Designing a minibinder for an ArsR family protein

The target is a putative transcriptional regulatory protein of the ArsR family, from Pseudomonadota.

Target sequence: MEISHAVAALGALAQQTRLRVFRLLITEGAKGLPATEIAARLGVRRNLMSAHLRALHQAGLSISRREGRQIYHAVDVAAVRHLLTFLVQDCCQGNADQCASLLNDILPLTGCKGEASMGQELLN

Starting binder: QFKSIDEYLDFQAELYAKFFPNPEDKEVIKQFFELIKNDPKQTDEEKEQVAQEFAEDMAEDIREELAQ

Backbone model:
């Protein structure tokens, strides 16, 4: 990932509504949501939501697909992975223990797997 | 008429920002047109088409509000 692409992605997230859209779409997974549903859930006018979604898409943080008469928006998980990798890829060059601590604090090893009982025990 | 696509998009941004009294929303609209203006992957004609689609959507929203 080039630094200019990372700057664009971070700039797209640097707005309250766009960050809320991003966090909402992360929880919806690959299915995503149509723009009208996103607008309704966040209480945002249609044209404003369209502007926000275009900013996320143009920065490479979201993908869209047509399903019938509707366009569904989802987070591009690969793009997010590349952005996070770019931000932390040199972390271990200075201090491996601090780097490992940071990464474990962000996502515990089992926290995202949907193995709720085991994941909850590890998050203790 | 407009001397450049950039002047056209600046005019569109100012025009449509007037429909959003909240200053934060005005900024979102202005940034939308800045993104179109600065997109290196789009031709002037593609940029004009995106602005026209935005205008058509806006006209529909206004028409729906007046019908209420």
């Amino acid at each position: 990932m080039e630094i200019s692409h990372a700057v664009a992605a971070l700039g797209a997230l640097a707005q309250q509504t766009r960050l809320r859209v991003f966090r909402l779409l992360i929880t919806e997974g690959a299915k995503g949501l149509p723009a009208t549903e996103i607008a309704a859930r966040l209480g945002v006018r249609r044209n404003l939501m369209s502007a926000h979604l275009r900013a996320l898409h143009q920065a490479g943080l979201s993908i869209s697909r047509r399903e019938g008469r509707q366009i569904y928006h989802a987070v591009d998980v690969a793009a997010v992975r590349h952005l996070l990798t770019f931000l932390v890829q040199d972390c271990c060059q200075g201090n491996a223990d601090q780097c490992a601590s940071l990464l474990n604090d962000i996502l515990p090893l089992t926290g995202c797997k949907g193995e709720a009982s085991m994941g909850q025990e590890l998050l203790n | 008429q407009f001397k450049s696509i950039d002047e056209y998009l600046d005019f569109q941004a100012e025009l449509y920002a007037k429909f959003f009294p909240n200053p934060e929303d005005k900024e979102v609209i202005k940034q939308f047109f800045e993104l179109i203006k600065n997109d290196p992957k789009q031709t002037d004609e593609e940029k004009e088409q995106v602005a026209q689609e935005f205008a058509e959507d806006m006209a529909e929203d206004i028409r729906e509000e007046l019908a209420q």

All structures and binding changes here are computed by a model, not measured.

1. Q: How does the binder fare with asparagine in place of Val50 and arginine in place of Phe54?
A: It probably falls far below the starting design, which remains the current lead. Val50 rests against target Arg54, and Phe54 against target Asn47. With both replaced, the model cannot place the binder reliably. Added positive charge may suit this arginine-rich site poorly.

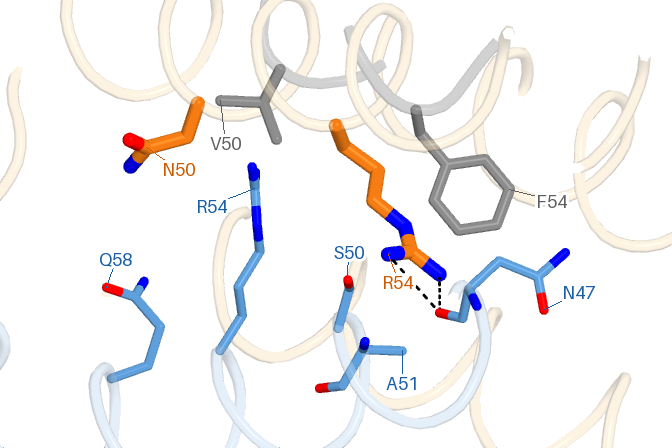
Binder Asn50 and Arg54 (new side chains orange, old gray) near target Asn47 and Arg54 (blue). Throughout, dashed lines are the polar contacts of just the one model drawn; the description keeps to bonds found in a majority of the models.

2. Q: How does tyrosine in place of binder Asp57 alter the interaction?
A: The predicted interaction is greatly diminished, and the design is dropped. Asp57, on helix 3, only grazes target Asn47, yet tyrosine leaves no dependable binding arrangement. The ring may be too bulky, or the lost negative charge may matter.

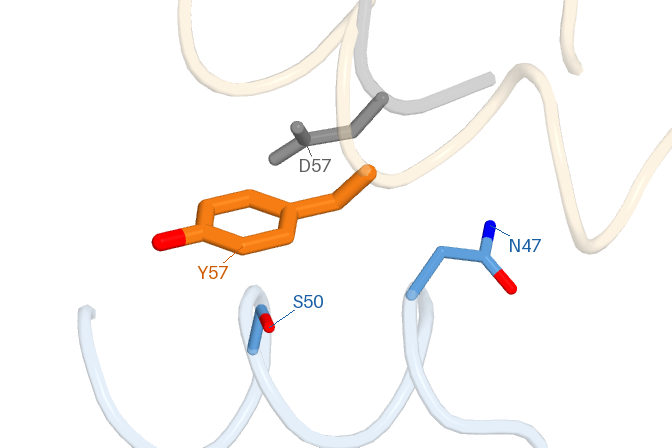
Tyrosine in place of Asp57, with target Asn47 and Ser50.

3. Q: Would isoleucine in place of Leu35 and serine in place of Asp39 hurt the binder's grip?
A: No, predicted binding holds steady, and the current lead stays. Leu35 touches target Ala55, while isoleucine also reaches target Arg54 and Gln58. Serine gives up the loop's hydrogen bond to that glutamine, so gain and loss may cancel.

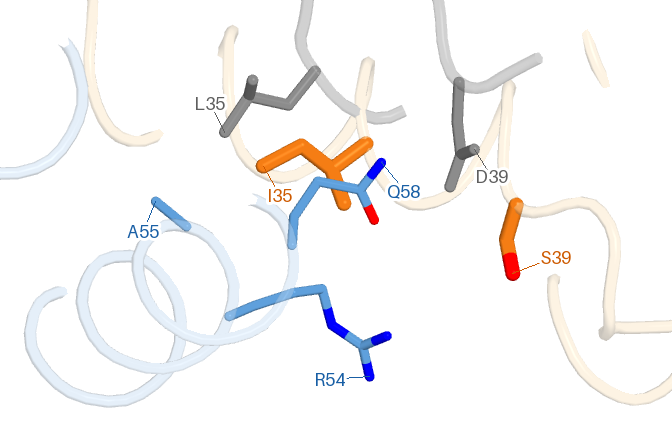
Binder replacements Ile35 and Ser39, with target Arg54, Ala55 and Gln58.

4. Q: If built, would a binder with tyrosine in place of Val28 and histidine in place of Phe54 beat the current lead?
A: Probably not; it is predicted to fall far short. Val28, on helix 2, nestles against target Leu48 and His52, while Phe54 meets target Asn47. The new design has no trustworthy modelled fit, and either replacement could be responsible.

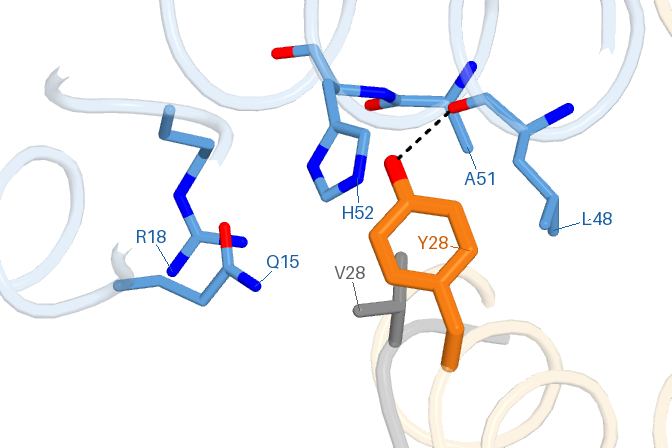
Tyrosine in place of Val28, with target Leu48, Ala51 and His52.

5. Q: Does asparagine in place of binder Leu35 hurt or help?
A: Neither, the model says, so leucine stays. Contact moves from target Ala55 to target Gln58, suggesting that this position can accept a polar side chain.

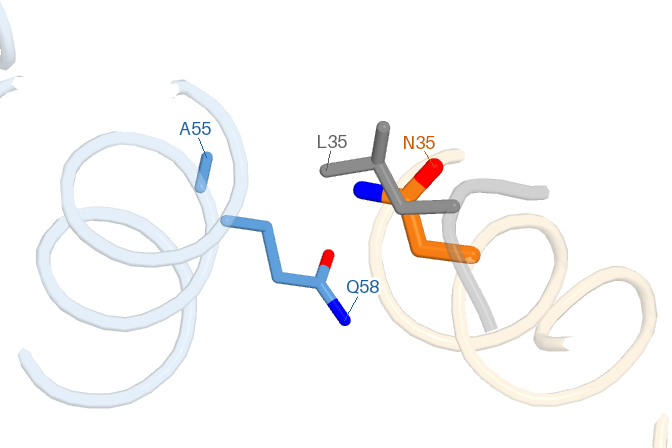
Asparagine in place of Leu35, with target Ala55 and Gln58.

6. Q: Will tyrosine in place of Val28 and glutamine in place of Glu64 let the binder engage more strongly?
A: No, far less strongly by prediction, and neither is kept. The current lead holds Val28 against target Leu48 and His52, and Glu64 in a salt bridge with target Arg46. This design cannot be positioned with confidence. Another setback with Tyr28 suggests crowding, though the lost charge could contribute.

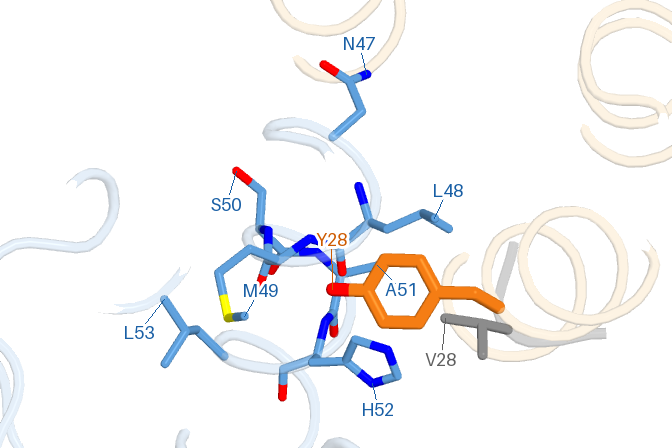
Tyrosine in place of Val28, overlaid on the earlier pose, with target Leu48, Ala51 and His52.

7. Q: How does the binder perform with glycine in place of Met58?
A: It probably outperforms the current lead, and takes over. Methionine lies against target Asn47, which glycine hardly reaches. Binder Asp57 now settles against target Arg46 and Asn47, and binder Val28 meets target Gln15. Removing the side chain may let helix 3 sit more snugly.

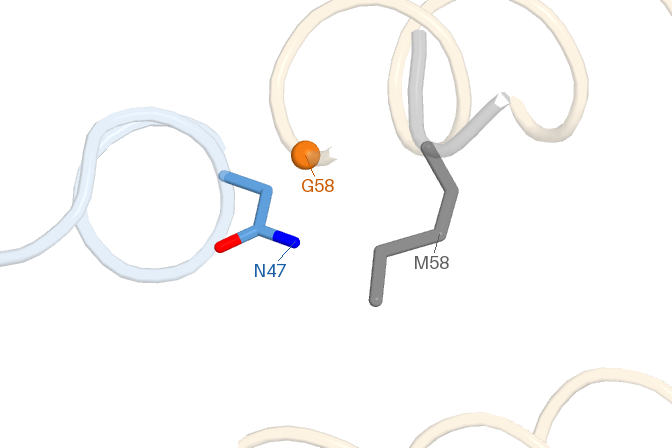
Glycine in place of Met58, with target Asn47.

8. Q: What do histidine in place of Gln12 and glutamate in place of Ala55 do to the binder's interaction?
A: The computed interaction is enhanced, and both replacements carry forward. Neither position contacts the target consistently, before or after. Binder Glu60 goes from touching target Arg46 to forming a salt bridge with it, but the contacts do not show how either replacement helps.

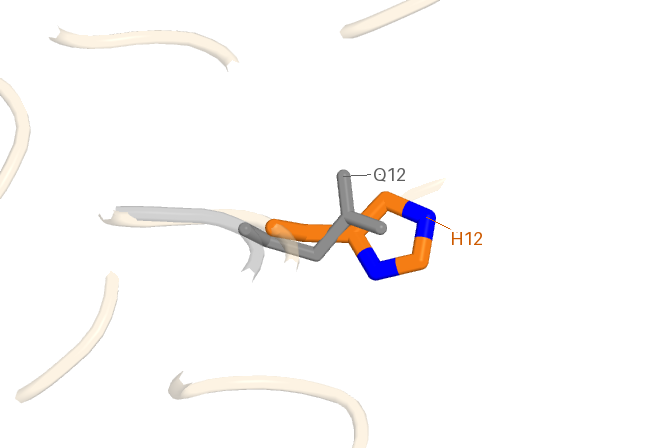
Histidine in place of Gln12, with no target residue close enough to draw.

9. Q: Would histidine in place of Tyr16 and isoleucine in place of Leu35 loosen the binder's grip?
A: No, the predicted grip improves, making this the current lead. Position 16 has no lasting target contact either way. Isoleucine extends leucine's contact with target Ala55 to Arg54 and Gln58, and binder Phe32 gains target Ser50. Meanwhile, binder Asp57 loses a hydrogen bond to that serine, and binder Glu60 its salt bridge. Broader packing may help, but neither replacement can claim the credit alone.

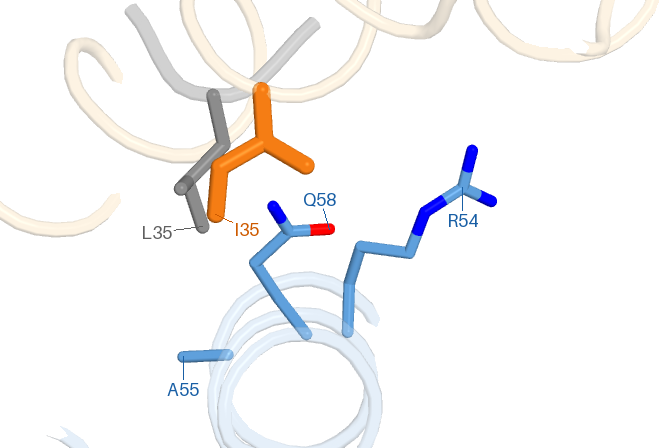
Isoleucine in place of Leu35, with target Arg54, Ala55 and Gln58.

10. Q: Would a binder built with tyrosine in place of Phe20 and aspartate in place of Glu60 beat the current lead?
A: Probably not; it falls short in the model. Phe20, in a loop, leans on target Arg45, Asn47 and Leu48. Tyrosine hydrogen-bonds to that asparagine but leaves the arginine, and binder Val28 loses target Leu48. Position 60 only brushes target Arg46 either way, so disturbed packing is a plausible cause.

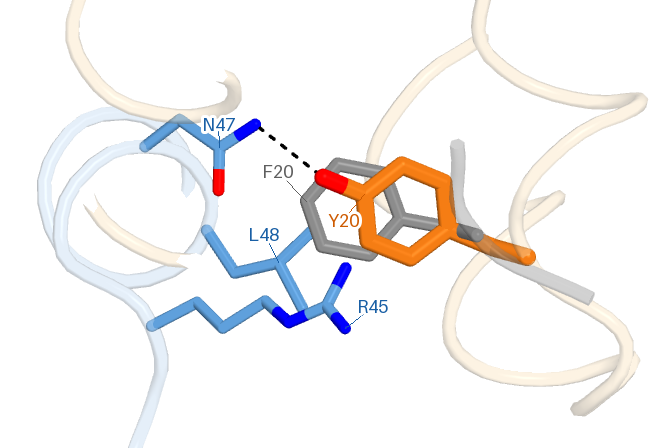
Tyrosine in place of Phe20, with target Arg45, Asn47 and Leu48.

11. Q: Do leucine in place of Ile35 and asparagine in place of Asp61 hurt or help the binder?
A: They hurt predicted binding and are discarded. Asp61 lies against target Arg45 and Arg46, holding the latter by a salt bridge and a hydrogen bond to its backbone. Neutral asparagine merely skims these residues, which may explain the decline, although leucine also loses target Arg54.

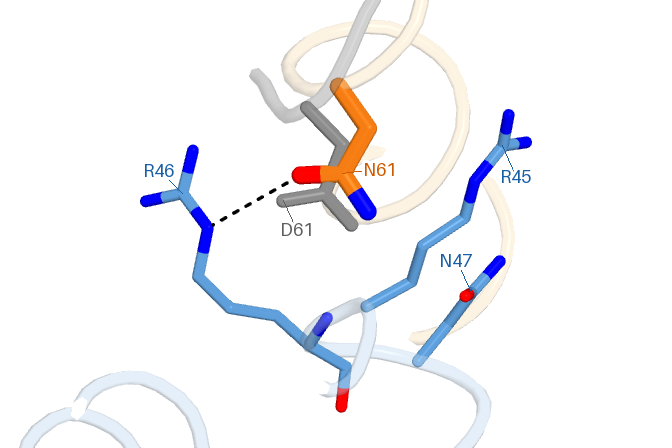
Asparagine in place of Asp61, with target Arg45, Arg46 and Asn47.

12. Q: Will tyrosine in place of Phe32 and leucine in place of Ile35 make the binder hold more strongly?
A: No, it is expected to hold about as strongly, so the current lead stands. Tyrosine keeps the ring's contacts with target Ala51 and Arg54 but loses Ser50. Leucine here covers the same target residues as isoleucine.

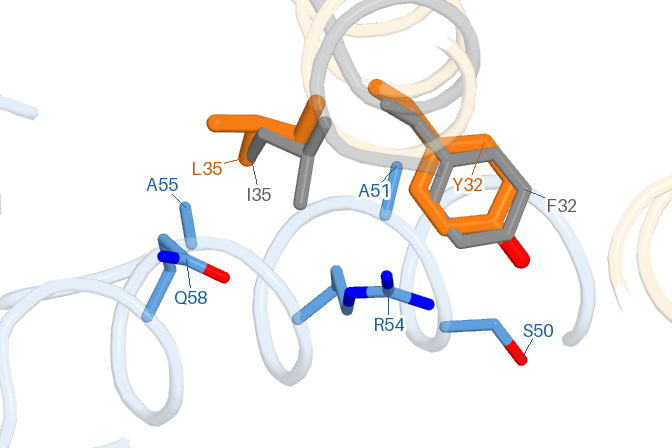
Binder replacements Tyr32 and Leu35, with target Ser50, Ala51, Arg54, Ala55 and Gln58.

13. Q: How does a binder with tyrosine in place of Phe32 and proline in place of Phe54 compare?
A: It probably underperforms the current lead by a wide margin. Phe32 covers target Ser50, Ala51 and Arg54, and Phe54 touches target Asn47; replacing them yields no convincing complex. Since design 12 tolerates Tyr32, suspicion falls on proline, which removes a ring and may distort helix 3.

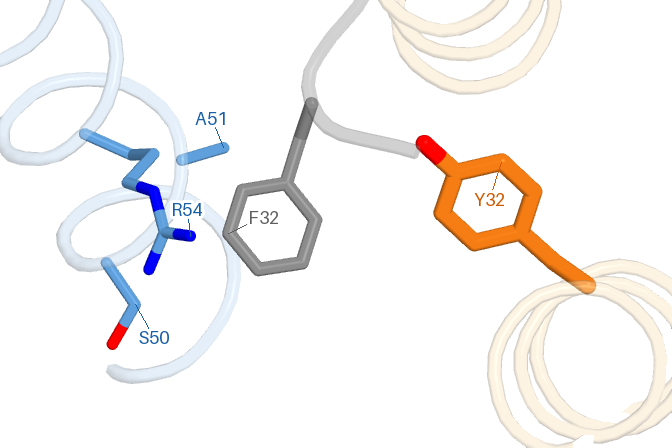
Tyrosine in place of Phe32, overlaid on the earlier pose, with target Ser50, Ala51 and Arg54.

14. Q: How do valine in place of Phe54 and alanine in place of Asp57 change the binder's interaction?
A: The modelled interaction is sharply diminished, and neither is kept. Both original residues press on target Asn47, and Asp57 also on target Arg46. Their smaller replacements scarcely reach the target, the binder shifts, and its Asp61 loses the salt bridge to that arginine. The original pair may help seat helix 3.

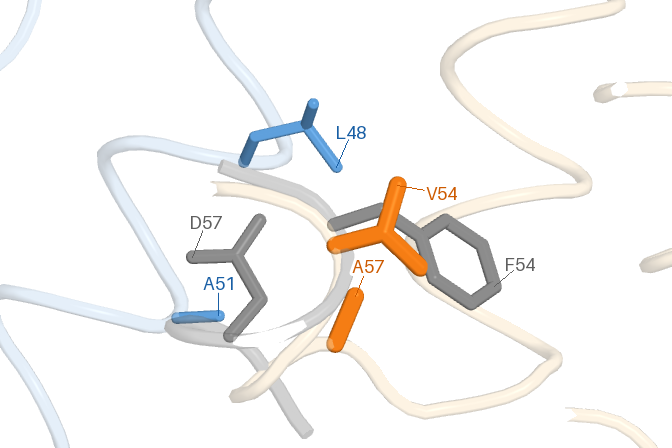
Binder replacements Val54 and Ala57, with the old binder overlaid on the new pose, near target Leu48 and Ala51.

15. Q: Would threonine in place of Val28 weaken the binder's grip?
A: No, binding is expected to hold steady, and valine stays. Threonine has a similar branched shape and keeps the contacts with target Leu48, Ala51 and His52. Considering the Tyr28 designs too, size seems more important here than polarity.

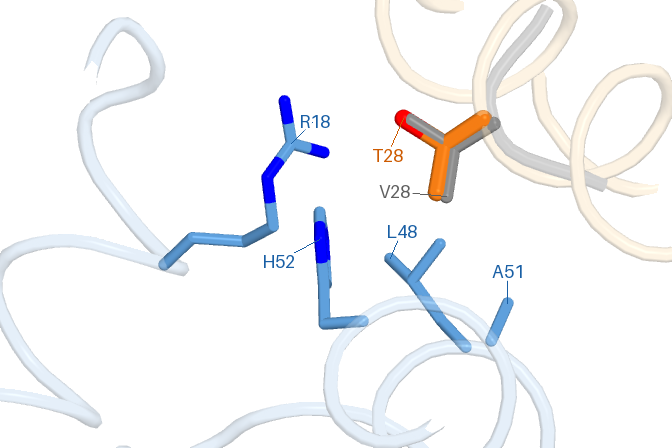
Threonine in place of Val28, with target Leu48, Ala51 and His52.

16. Q: If made, would a binder with glutamine in place of Phe32 and isoleucine in place of Glu64 surpass the current lead?
A: Probably not; the prediction puts it far behind. Glutamine retains target Ala51 and Arg54 but loses Ser50, and isoleucine cannot keep the salt bridge to target Arg46. Binder Asp39 also loses its bridge to target Arg54. The missing ring, the missing charge or both may matter.

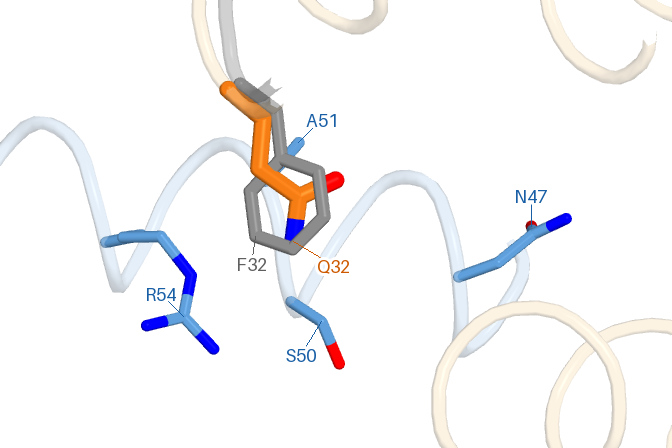
Glutamine in place of Phe32, with target Ser50, Ala51 and Arg54.

17. Q: Do histidine in place of Glu24 and glutamine in place of Asp61 help or hurt the binder?
A: Neither, by prediction, so the current lead remains. Histidine loses a hydrogen bond to target Gln15. Glutamine gives up the salt bridge but still touches target Arg45 and Arg46 and bonds to the latter's backbone. Comparison with design 11 suggests those contacts matter more than the charge.

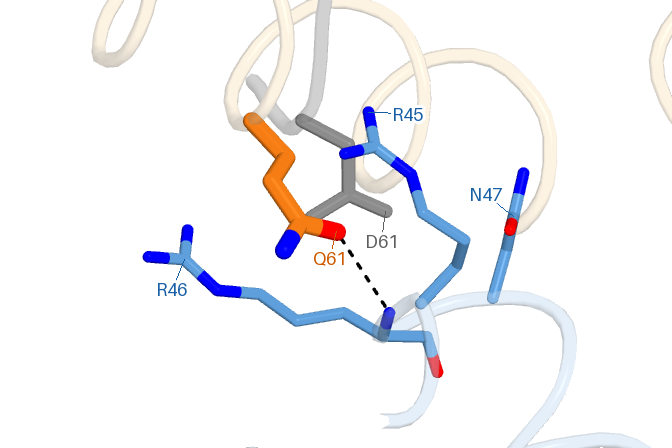
Glutamine in place of Asp61, with target Arg45, Arg46 and Asn47.

18. Q: Will methionine in place of Gly58 and glutamate in place of Asp61 let the binder engage more strongly?
A: No, less strongly in the model, and both are dropped. Glutamate keeps the hydrogen bond to target Arg46's backbone but moves its salt bridge to target Arg45. Methionine regains target Asn47, while binder Asp57 loses target Arg46 and Asn47. This mirrors design 7, pointing to methionine's bulk as the likelier cause.

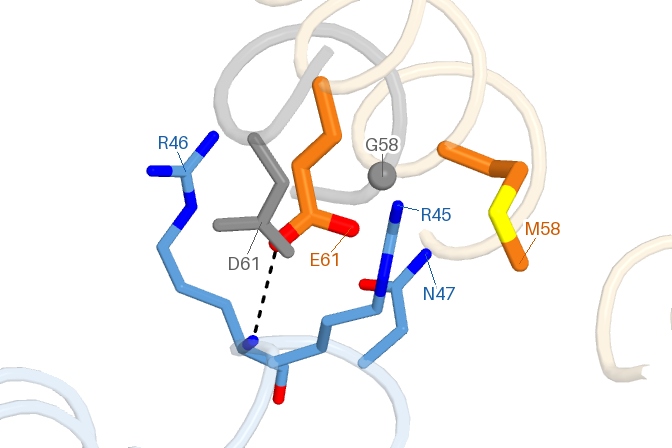
Binder replacements Met58 and Glu61, with target Arg45, Arg46 and Asn47.

The best overall is design 9, predicted to bind far better than the start. It carries the replacements His12, His16, Ile35, Glu55 and Gly58.

Final binder: QFKSIDEYLDFHAELHAKFFPNPEDKEVIKQFFEIIKNDPKQTDEEKEQVAQEFEEDGAEDIREELAQ

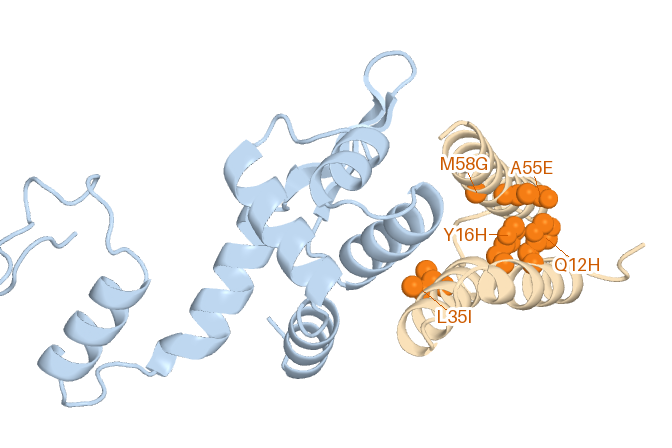
The final complex, with the target pale blue, the binder pale orange and the changed side chains as orange spheres.

What does this target want from a binder? The predictions favor nonpolar packing along the target surface from Leu48 to Ala55. The binder supplies it through Phe20, a compact residue at 28, Ile29, an aromatic ring at 32 and a more tolerant position 35. Around target Asn47, they favor binder Phe54 and Asp57, with glycine leaving room at 58.

The target's arginines pair with acidic binder residues: Asp61 and Glu64 with target Arg46, Glu65 with target Arg45, and Asp39 with target Arg54. At binder position 61, reaching the target backbone appears more important than charge.

The predictions disfavor tyrosine at binder position 57 and methionine at 58. On the less certain evidence of paired replacements, they also argue against tyrosine at 28 and against giving up Phe54, Glu64 or the ring at 32.